Scientist: A binder at this site has to suit exposed aromatic rings, glycine-rich backbone, hydroxyl groups and positive charges, all while competing with water. The target is HsaB, the reductase subunit of a flavin-dependent monooxygenase from Hyphomicrobiales.

Its sequence is: MNIALAASPAFTTSSHAADHASAVTANELKSAMRNLSGGVSVITAGVGDDRTGATVTSATALSVDPPTMIVNINRTSSTWPVIERYRHFCVNILASEQQHVAERFAGFGGLKGAARYDGAHWRTLVSGASVLHGALAAIDCEVEEVIERHSHAIILGRVLAITSGAGEPVLYHGGRYGSFQP

The starting design is a 67-residue minibinder: MFKPPLEDIERYRLSAYPVSNDLRDAFEDFGMDLPDSAKYQVMATHKDTGEIKYFFFDADGNFLLER

How is each substitution judged?

Colleague: Against the incumbent, the best design so far. Structures and effects alike come from comparing computed models, and none is measured.

Scientist: What does D22E, in the binder's first helix, do to the strength of the complex?

Colleague: It's predicted to weaken it greatly. D22 hydrogen-bonds to the target's S78 and forms a salt bridge with its R116. Glutamate keeps those links and adds a bond to S77, but loses the close packing, while binder D25 loses its bonds to target N74 and the S77 backbone. The extra methylene probably disturbs a closely spaced polar network.

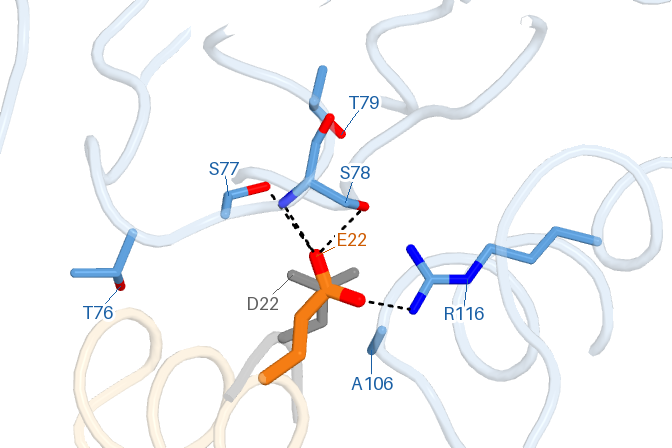
Binder substitution D22E, with the old side chain gray, the new one orange, and target residues including S77, S78 and R116 blue. These views use one predicted model apiece and draw its polar contacts as dashes; only those that persist from model to model count as bonds in the text.

Scientist: Say what F30L, further along that helix, does to the interaction with the target.

Colleague: Nothing notable; the modelled interaction holds, and the incumbent stays. F30 rests against the target's T55, V56, T57 and Y172. The smaller leucine reaches only T57 and Y172, which suggests that covering the whole patch is optional.

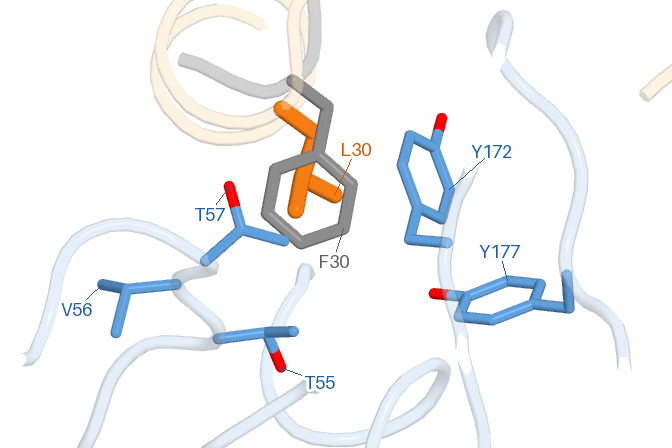
F30L beside target T55, V56, T57 and Y172.

Scientist: What's Y17F, in the binder's first strand, likely to do to binding?

Colleague: Likely nothing, so it isn't kept. Either ring lies over the target's G109 and G110, where the absence of side chains exposes the backbone. The tyrosine hydroxyl appears dispensable.

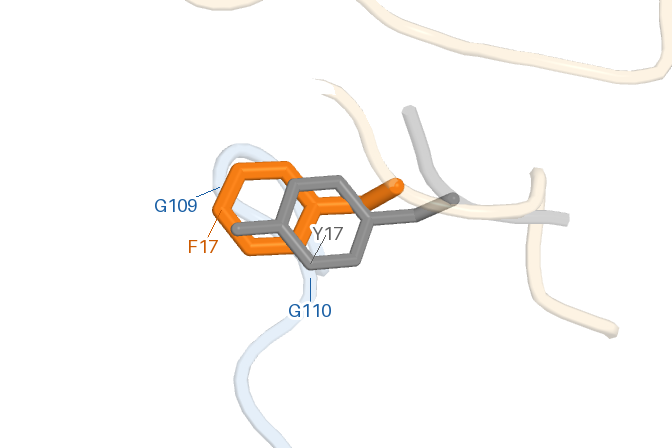
Y17F beside target G109 and G110.

Scientist: Would the F30H variant bind the target more weakly than the incumbent, or more strongly?

Colleague: Probably neither; the predictions are roughly equal, and F30 stays. Like leucine, histidine retains target T57 and Y172 while giving up T55 and V56. Binder D25 also loses its bond to target N74. The position seems to tolerate a smaller, more polar ring.

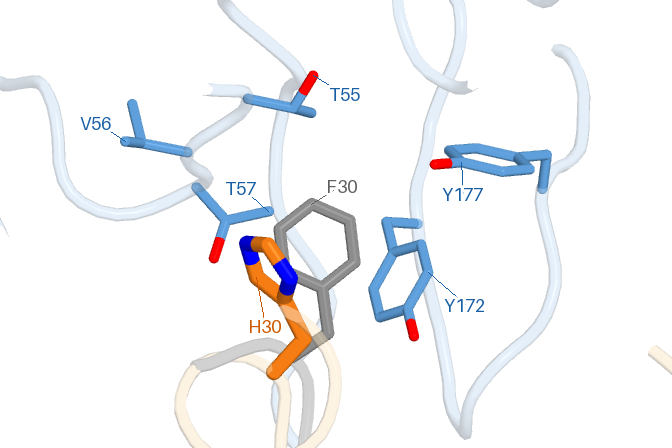
F30H with target T55, V56, T57 and Y172.

Scientist: Tighter or looser binding after L23K, in the binder's first helix?

Colleague: Much looser, in the prediction. L23 nestles against target G107 and F108, and its backbone bonds to that of A106. Lysine still touches F108 but bonds to the G107 backbone instead, and the binder shifts. Binder R67 gains contact with F108, but A26 and M32 part from target A106 and Y172 respectively, and D25 loses its bond to the target's S77 backbone. Accommodating a charge in this nonpolar spot may be what displaces the binder.

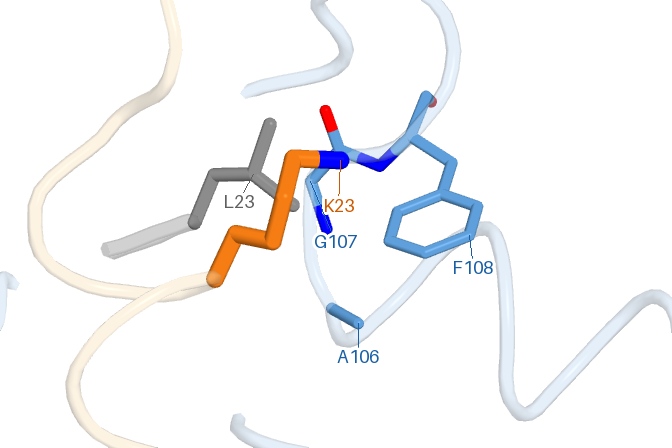
L23K beside target A106, G107 and F108.

Scientist: What does L23R do to binding?

Colleague: It's expected to weaken binding severely. The model can't place this binder reliably, so there are no new contacts to compare with leucine's. Together with lysine, it suggests that a long, positive side chain is ill suited here.

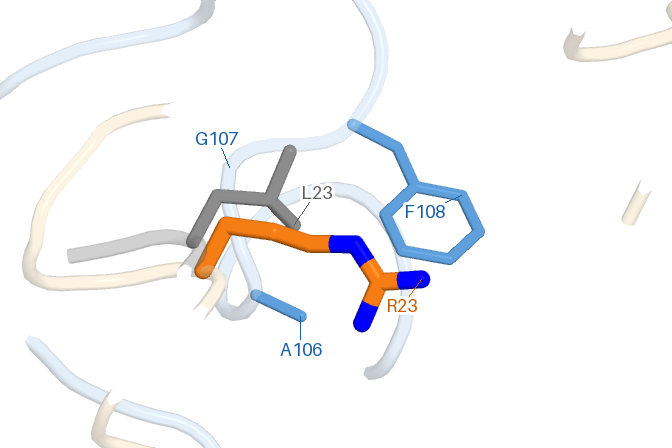
L23R with target A106, G107 and F108.

Scientist: What does M32W, in the loop after the binder's first helix, do to the strength of the complex?

Colleague: Nothing notable is predicted, so the incumbent stands. M32 touches target Y172 and G175. Tryptophan keeps both, reaches F108 and hydrogen-bonds to Y172. Meanwhile binder D29 switches its bonding from target H152 to T57, and binder L23 loses touch with G107. The gains and losses may simply cancel.

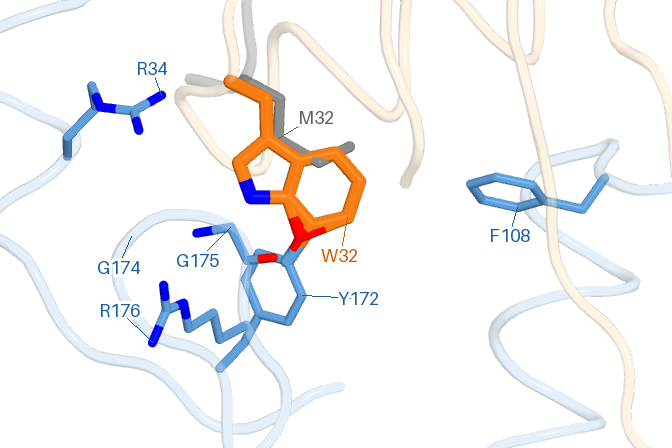
M32W among target R34, F108, Y172 and G175.

Scientist: Say what Y17R does to the interaction with the target.

Colleague: It loosens the predicted interaction. Tyrosine covers target G109 and G110, whereas arginine meets only G110, and binder D25 loses its bond to target N74. Since phenylalanine is tolerated, an aromatic ring probably lies on this backbone better than a flexible, charged chain.

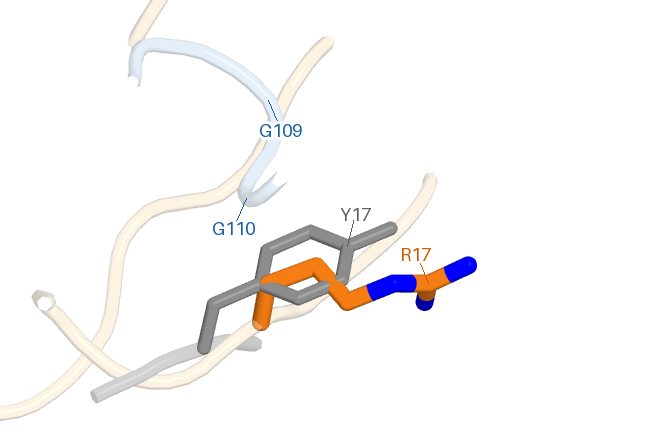
Y17R next to target G109 and G110.

Scientist: What's M32E likely to do to binding?

Colleague: Likely enhance it, and this design becomes the incumbent. Where methionine only leans on target Y172 and G175, glutamate hydrogen-bonds to Y172 and the G175 backbone and forms a salt bridge with R34. Binder E28 gains a bond to target N74, and binder D29 trades H152 for V56 and T57. A carboxylate seems to use polar partners that methionine cannot, and a charge that tryptophan also leaves unmatched.

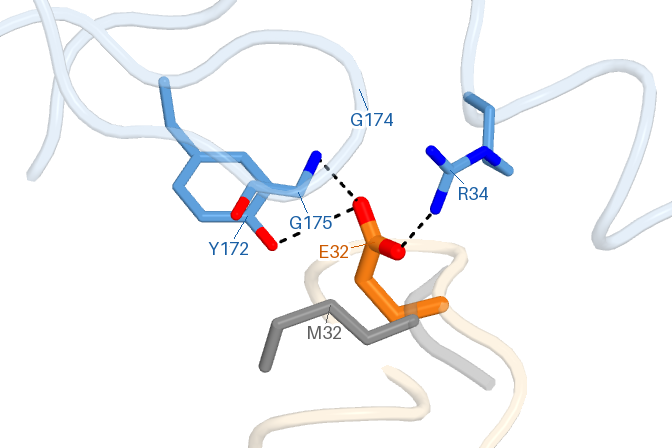
M32E among target R34, Y172 and G175.

Scientist: With M32E carried forward, would H46N, in the binder's second strand, make binding weaker or stronger?

Colleague: Probably neither; they come out about equal in the model, and H46 stays. Neither residue makes lasting contact with the target. Binder E32 loses some packing against target R34, at no evident cost.

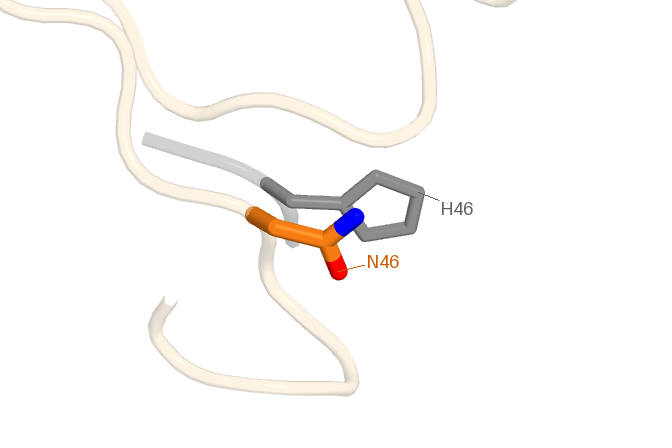
H46N, with no target residue near enough to be drawn.

Scientist: Tighter or looser binding after L23F?

Colleague: Far looser, as computed. In this incumbent, L23 touches target A106 and F108 and shares a backbone bond with A106. Phenylalanine touches G107 and F108 but lets go of A106. Binder E28 also loses target N74, and D29 loses its hold on V56 and T57. Being hydrophobic is apparently not enough, and leucine's size and shape seem to matter too.

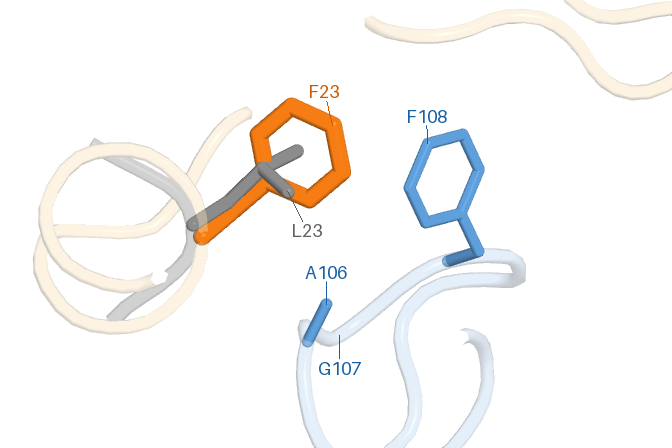
L23F against target A106, G107 and F108.

Scientist: What does D22E do to binding now that M32E is present?

Colleague: It again weakens predicted binding sharply. The bonds to target S78 and the salt bridge with R116 survive, but the snug fit against them goes. Binder E28 gains target K30 and D29 regains H152, yet L23 loses its backbone bond to A106, and D25 and E28 both lose bonds to N74. In both backgrounds, the same charge on a longer chain seems to unsettle the helix's other contacts.

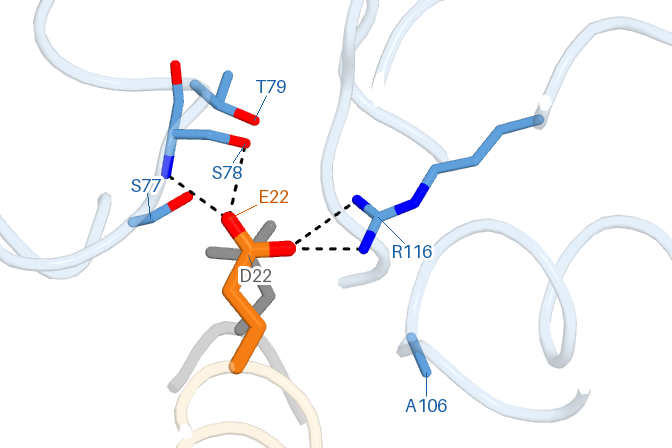
D22E near target S77, S78, A106 and R116.

Scientist: What does F56Y, in the binder's third strand, do to the strength of the complex?

Colleague: Weakens it, according to the model. F56 sits against target F108, which tyrosine only grazes. Binder L23 and Q41 also lose bonds to the backbone of target A106 and G107 respectively. There may be little room for a hydroxyl in the cluster around F108.

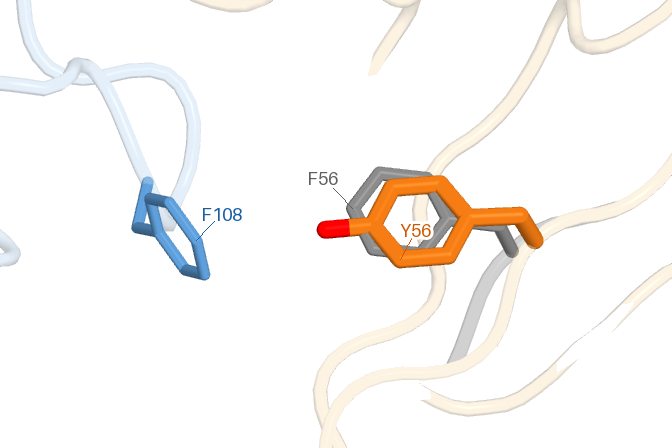
F56Y beside target F108.

Scientist: Say what G31N, in the loop just past the binder's first helix, does to the interaction.

Colleague: It tightens the modelled interaction, and joins M32E in the incumbent. Glycine hardly reaches target K30, M33 and R34, while asparagine settles against K30 and M33. That added contact with the target's helix plausibly outweighs the packing lost between binder E32 and target R34.

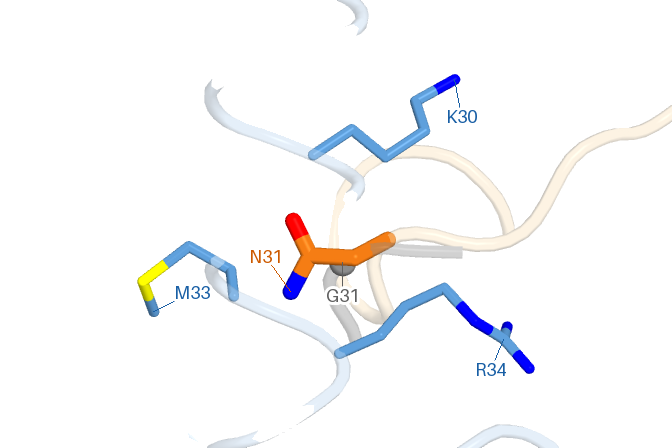
G31N alongside target K30, M33 and R34.

Scientist: What's N31A likely to do to binding?

Colleague: Likely diminish it. Alanine keeps target K30, and its backbone bonds to R34, but it no longer reaches M33. Binder N21 and D25 lose bonds to target T76 and N74 respectively. A methyl group may be too small to replace asparagine here.

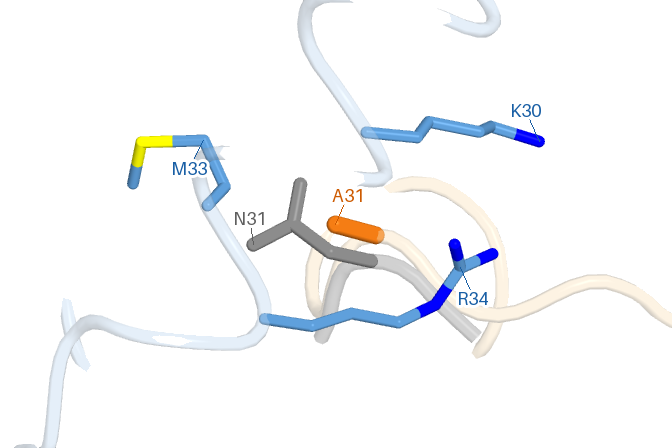
N31A beside target K30, M33 and R34.

Scientist: Would the R67Q variant, changed in the binder's fourth strand, bind more weakly than the incumbent, or more strongly?

Colleague: Neither, by the prediction, so R67 stays. Both residues touch target F108, and glutamine adds bonds to Y172 and the G175 backbone. Binder Y54 gains contact with target E103, while N21 loses its bond to T76. New hydrogen bonds may only repay the cost of taking polar groups out of water.

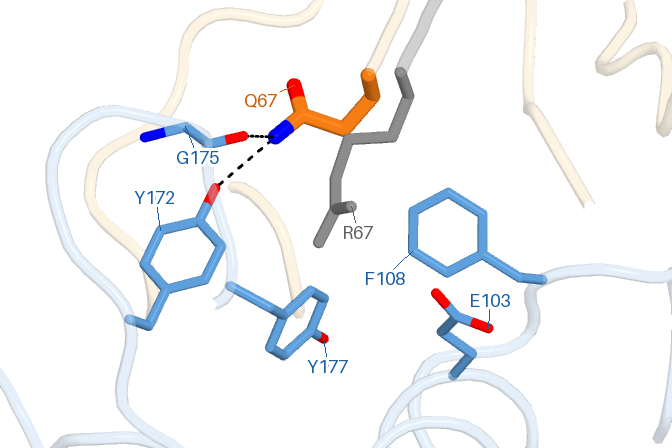
R67Q among target E103, F108, Y172 and G175.

Scientist: Tighter or looser binding after N31T?

Colleague: Much looser is the prediction. Threonine touches target K30 and M33 just as asparagine does, so the contacts don't explain it. One possibility is that the loop needs a backbone shape that comes easily to glycine and asparagine, less so to alanine, and poorly to beta-branched threonine.

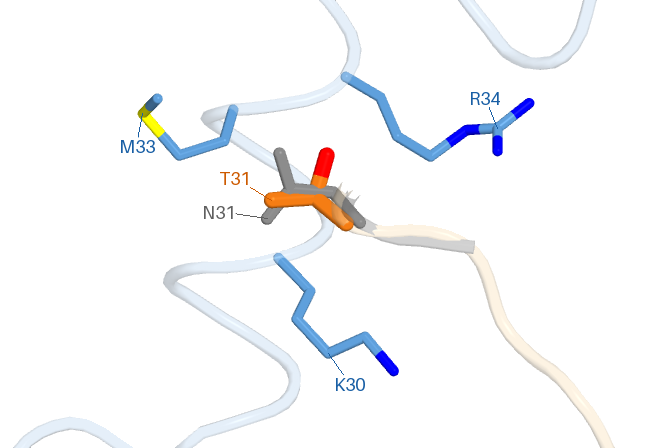
N31T with target K30, M33 and R34.

Scientist: Which design is best overall?

Colleague: The one carrying G31N and M32E. It's predicted to bind far better than the start, and its interface is modelled with confidence.

Its sequence is: MFKPPLEDIERYRLSAYPVSNDLRDAFEDFNEDLPDSAKYQVMATHKDTGEIKYFFFDADGNFLLER

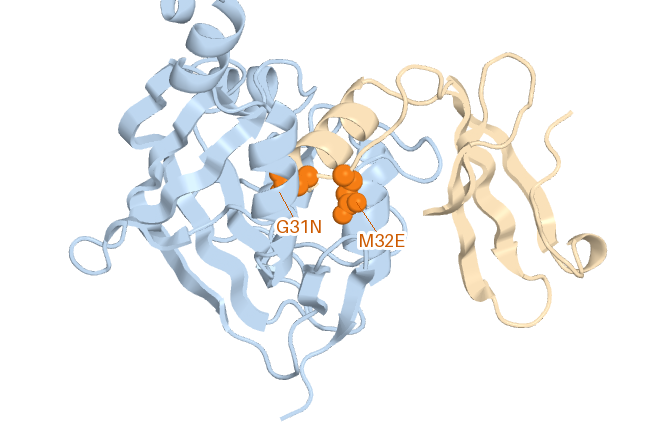
The final complex, with the target pale blue, the binder pale orange, and the side chains from G31N and M32E as orange spheres.

Scientist: So what does this target want from a binder?

Colleague: The predictions favor a close-fitting, largely nonpolar cradle for target F108, formed by binder L23, F27, Y54 and F56 together with Q41 and R67. They also favor an aromatic ring at binder position 17, over the neighboring glycines. On the polar side, binder D22 supplies a short carboxylate for target S78 and R116, while N21, D25 and E28 bond to the target's stretch from N74 to S77. Several of these binder positions are never varied, so their roles rest on modelled contacts alone.

In the binder's loop, the preference is for asparagine at 31, against target K30 and M33, and glutamate at 32, facing target R34, Y172 and G175. Binder position 30 is more forgiving, accepting leucine or histidine, and 67 accepts glutamine.

The predictions argue against lengthening the acid at 22, putting a positive charge or a phenyl ring at 23, adding a hydroxyl at 56, and using arginine at 17 or alanine or, especially, threonine at 31.